The target is a thiamine-binding protein domain-containing protein from Bacteroidota.

Target sequence: MEKQVTAEMSFFPVQTGDYKSEINKAIEIIRGFNLEYKIGLLSTTVRGDQTLIFKMVYKVFSSMDEQCKFVLSVKYSNLPL

Starting nanobody, numbered sequentially like the target: QVQLQESGGGLVQAGDSLRLSCTTSGSIFSFYAIGWFRQAPGEEREFGASIFSDGRTNYADSVKGRFTISRDNAKNTVYLQMNSLKAEDTAVYYCAAERPSRSTGWISFIYWGQGTQVTVSS

Modelled complex:
């Protein structure tokens, strides 16, 4: 059985004047995975296979680490949603 | 109702180039993104490249620099130009389209083509 995980992600670029650009870069990384997602006002929610969710979160952090300083907040849930 | 048709696959030699096409039955602008995925036998389907409605592109590390995704909006067609092909690029290549679910709002690659085989011999 594939394990389903939901991750609520808030990506906050800091020390930059163009944080919309950095947020868009992070969202583009998320969209490169075969996962379901919703872009909200304050966060992006992503759901799918557990292994792929954690790979996605790692990729967002590691890729954006080369771009800007940021805070990334993630809530994980195994609840059926 | 939404249909994606891949074409351009075939057998080629390592180092060759090949261009895949994906034609949609509806307007290409009705999707958030069109992408190419690939699946080798016994492997999981993996992301290759995508082009967003605003023209921005995204590539997997394994193909970056060798593959180029582009589109022709008038023809509702997305292309994958594959250069410097390697045996490891052998796979079925799938075109997929991203759209939000009208009932739930979840966004994913919902529509998939039947796939086109690319075989790279050494």
């Amino acid at each position: 059985m594939e394990k389903q995980v939901t991750a609520e992600m808030s990506f906050f670029p800091v020390q930059t004047g163009d944080y919309k650009s950095e947020i868009n870069k992070a969202i583009e990384i998320i969209r490169g995975f075969n996962l379901e997602y919703k872009i909200g006002l304050l966060s992006t929610t992503v759901r799918g296979d557990q292994t792929l969710i954690f790979k996605m979160v790692y990729k967002v952090f590691s890729s954006m680490d080369e771009q800007c300083k940021f805070v990334l907040s993630v809530k994980y849930s195994n609840l059926p949603l | 109702q939404v249909q994606l048709q891949e074409s351009g696959g075939g057998l080629v030699q390592a180092g060759d180039s090949l261009r895949l096409s994906c034609t949609t039955s509806g307007s290409i602008f009705s999707f958030y993104a069109i992408g190419w995925f690939r699946q080798a036998p016994g492997e999981e389907r993996e992301f290759g490249a995508s082009i967003f409605s605003d023209g921005r592109t995204n590539y997997a590390d394994s193909v970056k620099g060798r593959f180029t995704i582009s589109r022709d909006n008038a023809k509702n067609t997305v292309y994958l130009q594959m250069n410097s092909l390697k045996a490891e690029d052998t796979a079925v290549y799938y075109c997929a389209a991203e759209r939000p679910s009208r009932s739930t709002g979840w966004i994913s690659f919902i529509y998939w083509g039947q796939g086109t085989q690319v075989t790279v011999s050494s």

Every structure and binding outcome here comes from computation, and none was measured.

## Positions 52 and 108

With leucine in place of Phe52 and phenylalanine in place of Ser108, predicted binding is greatly impaired relative to the starting design, our reference. Originally, Phe52 rests against the target's Arg31 and Ser108 against its Glu36. The variant has no reliable docked position, and either replacement could be responsible.

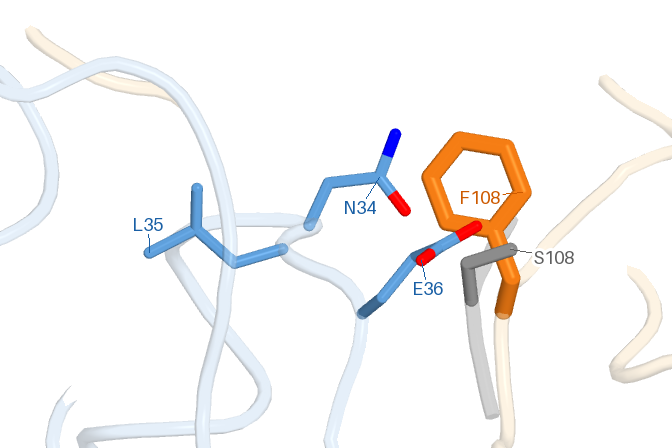
Phenylalanine in place of Ser108 near target Asn34, Leu35 and Glu36, with the old side chain gray, the new one orange and the target blue. In every panel, a dashed line is a polar contact in that particular model; the text counts only contacts that most of the models share.

## Positions 32 and 52

With alanine in place of Tyr32 and methionine in place of Phe52, the binder is predicted to bind much worse. Both original residues meet the target's Arg31, Tyr32 through a backbone hydrogen bond. Removing both rings may undermine that patch, and the model finds no convincing complex.

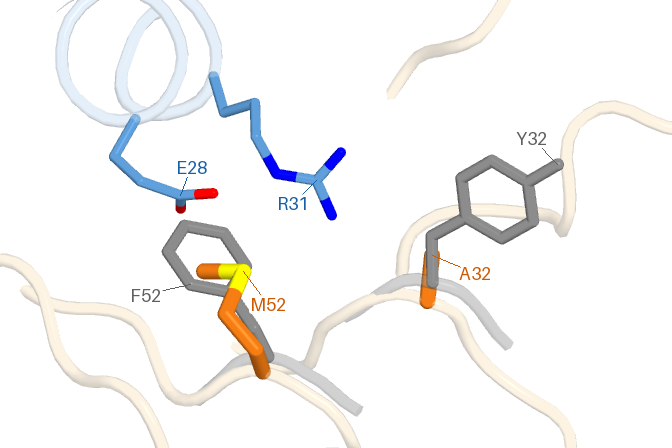
Alanine and methionine in place of Tyr32 and Phe52, with target Glu28 and Arg31.

## Positions 32 and 56

Methionine in place of Tyr32, plus glutamine in place of Arg56, ranks far below the reference in prediction. Neutral glutamine cannot keep Arg56's salt bridge to the target's Glu28. Docking becomes uncertain, though the Tyr32 replacement may also contribute.

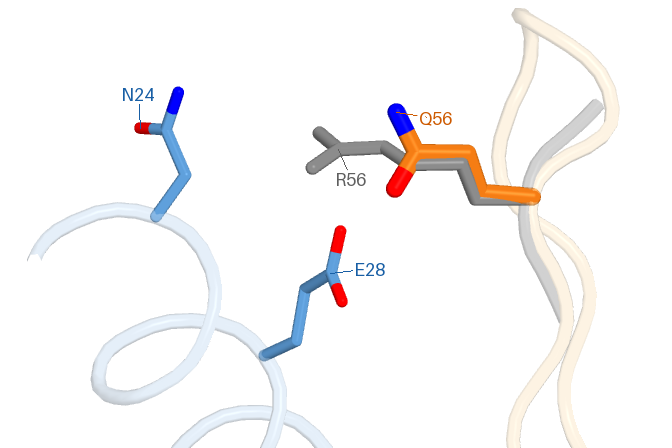
Glutamine in place of Arg56, overlaid on the reference pose near target Asn24 and Glu28.

## Position 106

Aspartate in place of Trp106 is predicted to destabilize the complex severely. This CDR3 tryptophan lies across the target's strand residues Glu36 to Lys38 and Thr45 to Arg47. A small, charged side chain presumably cannot cover that surface, and no dependable pose emerges.

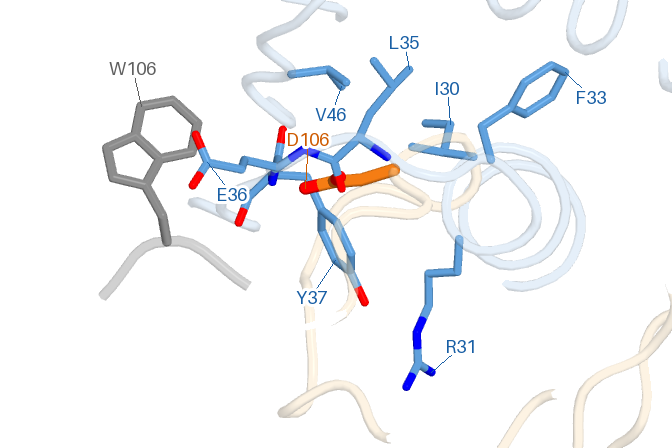
Aspartate in place of Trp106, overlaid on the reference pose near target Glu36, Tyr37 and Val46.

## Positions 58 and 109

If the binder takes tyrosine in place of Asn58 and tryptophan in place of Phe109, its engagement is expected to be enhanced. The old residues only graze the target. Now Tyr58 leans on the target's Glu28, while Trp109, whose ring carries a donor that phenylalanine lacks, hydrogen-bonds to the backbone of target Arg31. Either could help, and the pair becomes the reference.

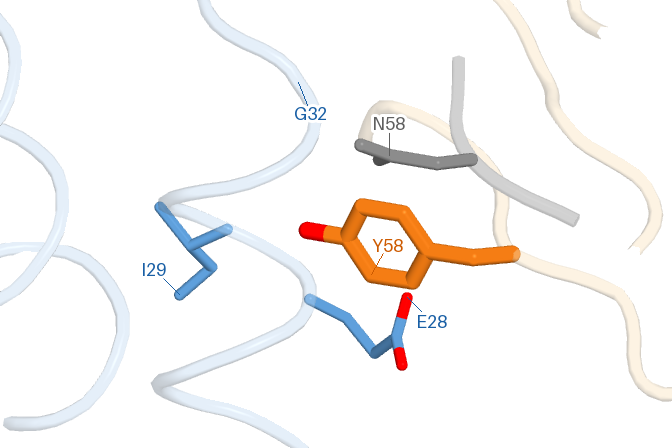
Tyrosine in place of Asn58, with target Glu28, Ile29 and Gly32.

## Position 52

With valine in place of Phe52, predicted affinity increases. Valine only brushes the target's Glu28 and Arg31, where phenylalanine packed, so the gain may lie elsewhere. The binder's Ala33 now meets Arg31, Arg56 reaches target Asn24, and a salt bridge from Asp61 to target Lys59 replaces one from Glu44 to target Lys55. This is the new reference.

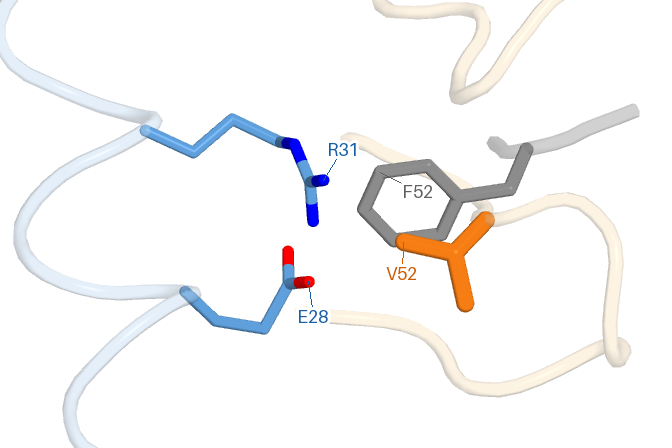
Valine in place of Phe52, with target Glu28 and Arg31.

## Positions 105 and 107

With aspartate in place of Gly105 and valine in place of Ile107, modelled binding is badly impaired, leaving no trustworthy pose. In the reference, Gly105 skims the target's Lys38, and Ile107 pairs backbone to backbone with its Tyr37. The loop may need glycine's flexibility or isoleucine's reach.

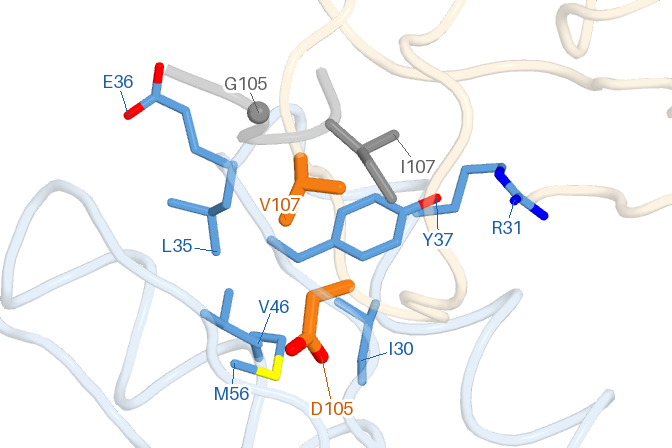
Aspartate and valine in place of Gly105 and Ile107, overlaid on the reference pose near target Glu36 and Tyr37.

## Positions 56 and 108

Given lysine in place of Arg56 and phenylalanine in place of Ser108, the binder is expected to bind far worse. The originals touch the target's Asn24 and Glu36, respectively. Phe108 again accompanies unreliable docking, which suggests crowding, although both times it comes with a second replacement.

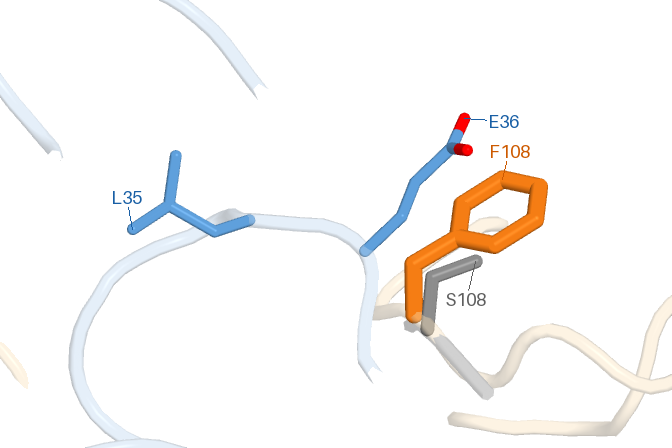
Phenylalanine in place of Ser108, with target Leu35 and Glu36.

## Positions 58 and 106

Glutamate in place of Tyr58, with phenylalanine in place of Trp106, falls far short of the reference in prediction. Glu58 would put negative charge beside the target's Glu28, and phenylalanine offers the target's strands less surface than tryptophan. Either might explain why no clear pose forms.

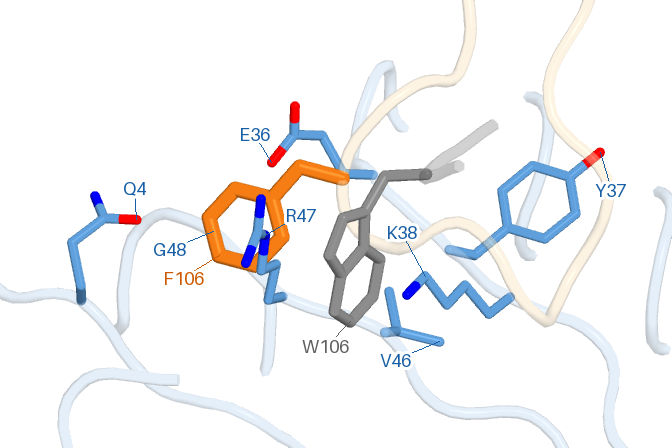
Phenylalanine in place of Trp106, overlaid on the reference pose near target Glu36, Lys38 and Arg47.

## Positions 50 and 58

Lysine in place of Ser50 and phenylalanine in place of Tyr58 greatly destabilize the modelled complex. Phe58 keeps the packing on target Glu28. Lys50 forms a salt bridge with that glutamate, which serine hardly touched, but also sits near the target's positive Arg31. Repulsion may outweigh the bridge, and the contacts gained with Val52 disappear.

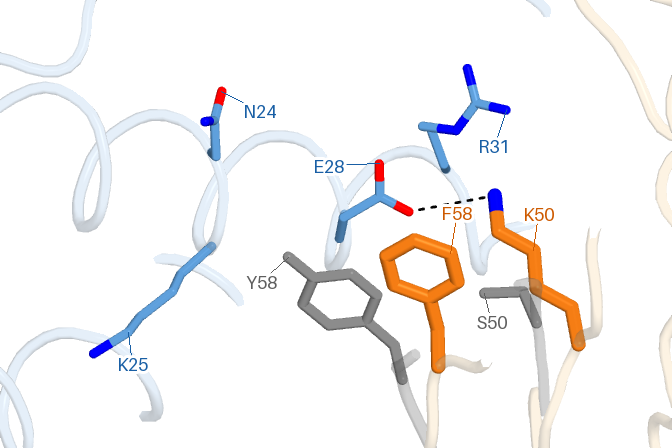
Lysine and phenylalanine in place of Ser50 and Tyr58, with target Glu28 and Arg31.

## Positions 33 and 107

With proline in place of Ala33 and phenylalanine in place of Ile107, engagement is expected to be much impaired. Phe107 preserves the backbone pairing and packing with target Tyr37. However, the binder's position 33, Glu98 and Trp109 all lose their packing on target Arg31, a possible source of the decline.

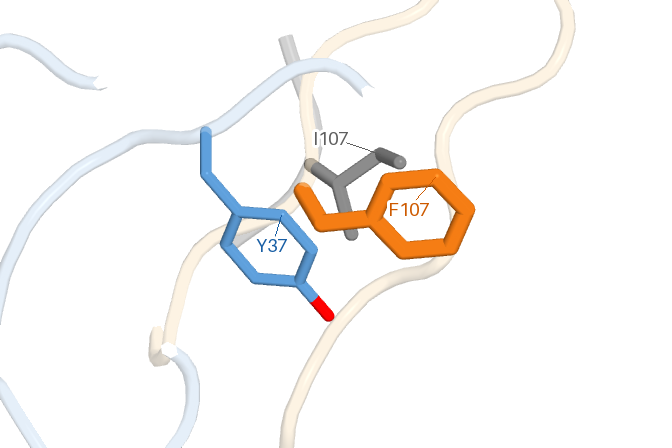
Phenylalanine in place of Ile107, with target Tyr37.

## Position 108

With alanine in place of Ser108, computed affinity is roughly maintained. Alanine sits against the target's Glu36 as serine did, so the hydroxyl seems dispensable. The reference keeps serine.

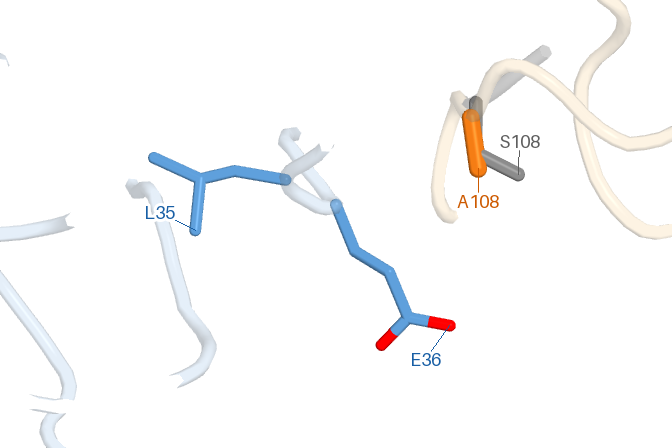
Alanine in place of Ser108, with target Leu35 and Glu36.

## Positions 106 and 109

With glutamate in place of Trp106 and glutamine in place of Trp109, predicted binding is severely impaired. The replacements remove both the ring covering the target's strands and the one against its Arg31 and Asn34. No credible complex forms, echoing the other designs without Trp106.

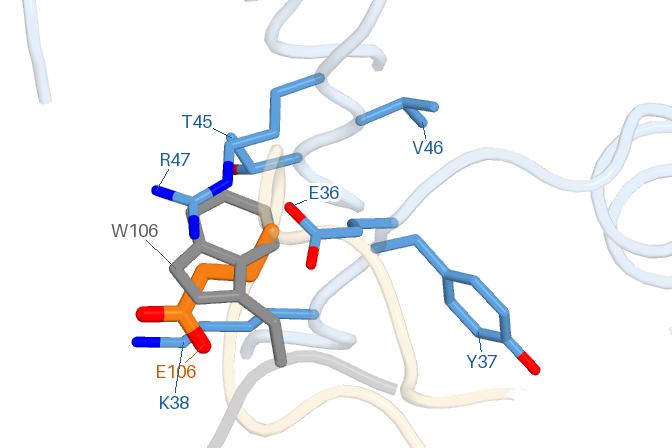
Glutamate in place of Trp106, overlaid on the reference pose near target Glu36 to Lys38 and Thr45 to Arg47.

## Positions 32 and 52 revisited

With arginine in place of Tyr32 and tyrosine in place of Val52, the binder is predicted to bind better. Both old residues make only glancing contact. Tyr52 packs against and hydrogen-bonds to the target's Glu28 and Arg31, while Arg32 hydrogen-bonds to target Tyr37 despite the like charge of nearby Arg31. The binder's Ser50 also bonds to Arg31, and the Glu44 salt bridge returns as Asp61's goes. This network may explain the gain, and both replacements join the reference.

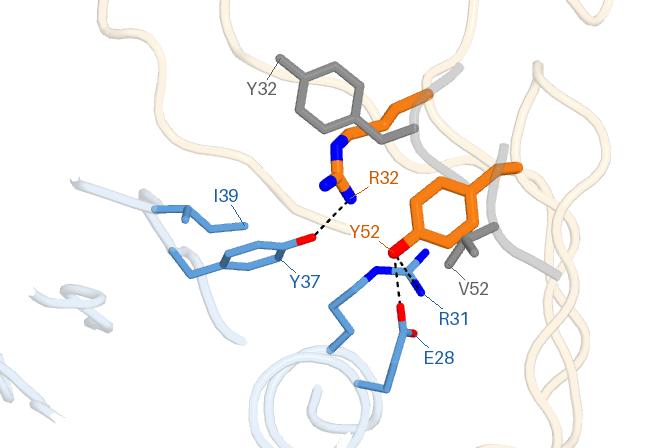
Arginine and tyrosine in place of Tyr32 and Val52, with target Glu28, Arg31 and Tyr37.

## Positions 52 and 58

Histidine in place of Tyr52, plus tryptophan in place of Tyr58, is predicted to be worse than the reference. Trp58 extends its packing to the target's Lys25, but the shorter His52 scarcely reaches target Arg31. The hydrogen bonds from binder positions 32, 50 and 52 vanish, probably costing more than the new packing returns.

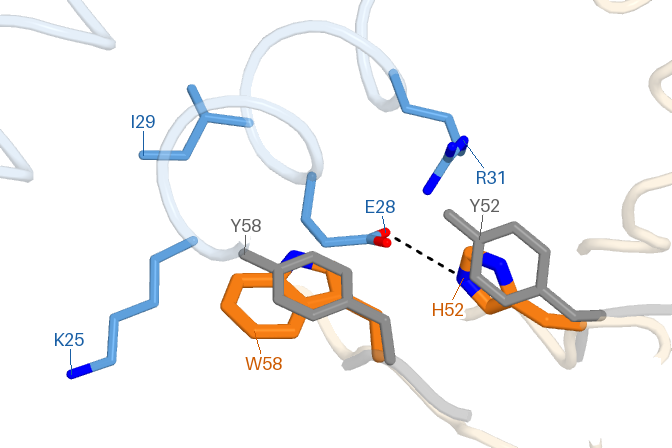
Histidine and tryptophan in place of Tyr52 and Tyr58, with target Lys25, Glu28 and Arg31.

## Positions 29 and 101

Serine in place of Phe29 and asparagine in place of Ser101 leave the modelled complex about as stable. Neither position makes lasting contact with the target, before or after. The reference stands.

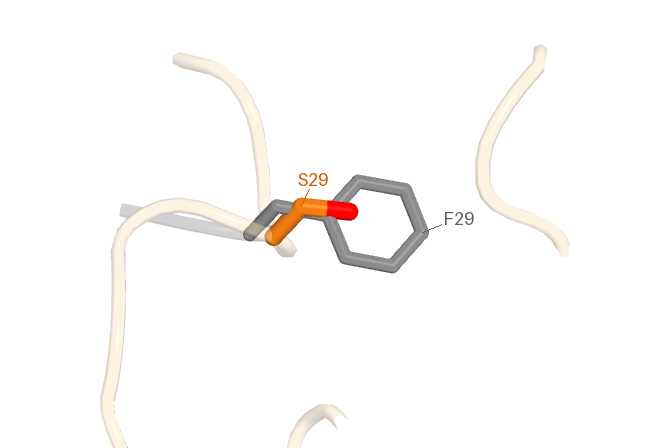
Serine in place of Phe29, with no target residue close enough to show.

## Position 98

If the binder takes isoleucine in place of Glu98, its engagement is expected to be greatly impaired. This CDR3 glutamate forms a salt bridge with the target's Arg31 and a hydrogen bond with its Tyr37. Isoleucine can make neither, which probably explains the absence of a reliable pose.

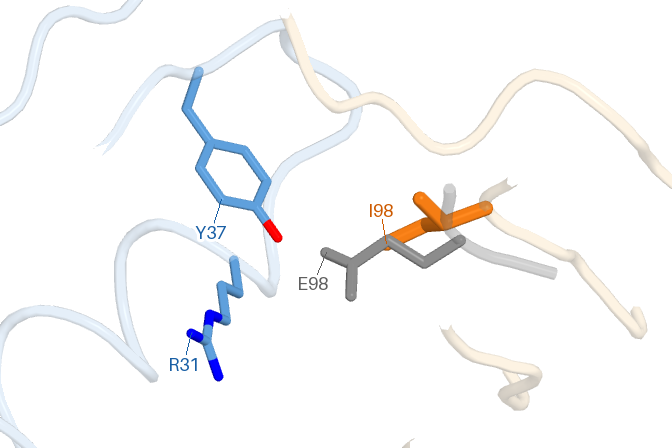
Isoleucine in place of Glu98, with target Arg31 and Tyr37.

## Positions 32 and 50

With glutamate in place of Arg32 and tyrosine in place of Ser50, predicted affinity decreases sharply. Glu32 looks like a partner for the target's Arg31, yet hardly touches it and loses the bond to target Tyr37. Tyr50 trades serine's hydrogen bond with Arg31 for packing and bonds to target Glu28. The contacts do not clearly explain so large a drop.

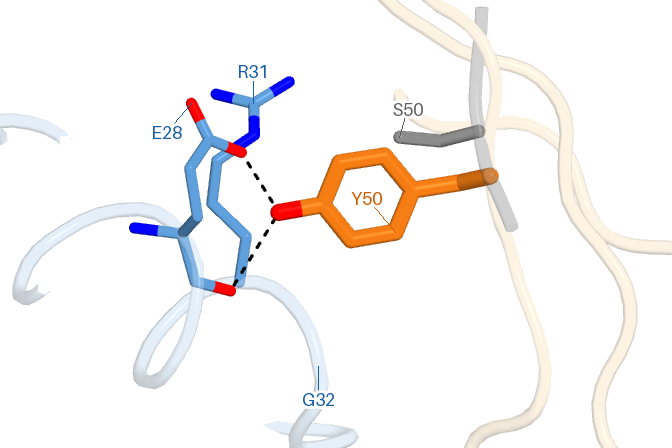
Tyrosine in place of Ser50, with target Glu28, Arg31 and Gly32.

## What the target wants

The best design carries Arg32, Tyr52, Tyr58 and Trp109, and is predicted to bind far better than the start, with a confidently modelled interface.

Its sequence: QVQLQESGGGLVQAGDSLRLSCTTSGSIFSFRAIGWFRQAPGEEREFGASIYSDGRTYYADSVKGRFTISRDNAKNTVYLQMNSLKAEDTAVYYCAAERPSRSTGWISWIYWGQGTQVTVSS

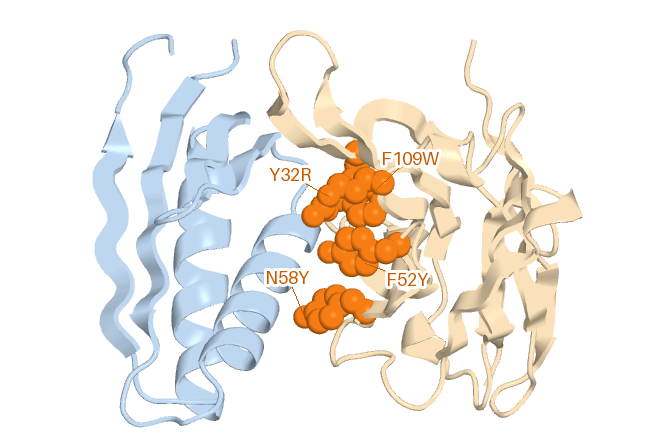
The final complex, with the target pale blue, the binder pale orange and side chains that differ from the start as orange spheres.

Along the target's strands, the predictions favor a large tryptophan at binder position 106, with Thr104 and Ile107 making backbone hydrogen bonds to target Lys38 and Tyr37. A small serine or alanine suits position 108.

Around the target's Arg31, they favor acidic Glu98, which also bonds to target Tyr37, and a network of hydrogen bonds. Tyr52 links the target's Glu28 and Arg31, Ser50 and Trp109 hold Arg31, and Arg32 reaches Tyr37, while Tyr58 packs on Glu28. Support for these residues, apart from Glu98, comes from paired replacements, so their individual shares are uncertain.

The predictions argue most clearly against an acid at 106 or a hydrophobic replacement for Glu98. More tentatively, they disfavor large side chains at 50 and 108, even where, as at 50, they add attractive-looking contacts.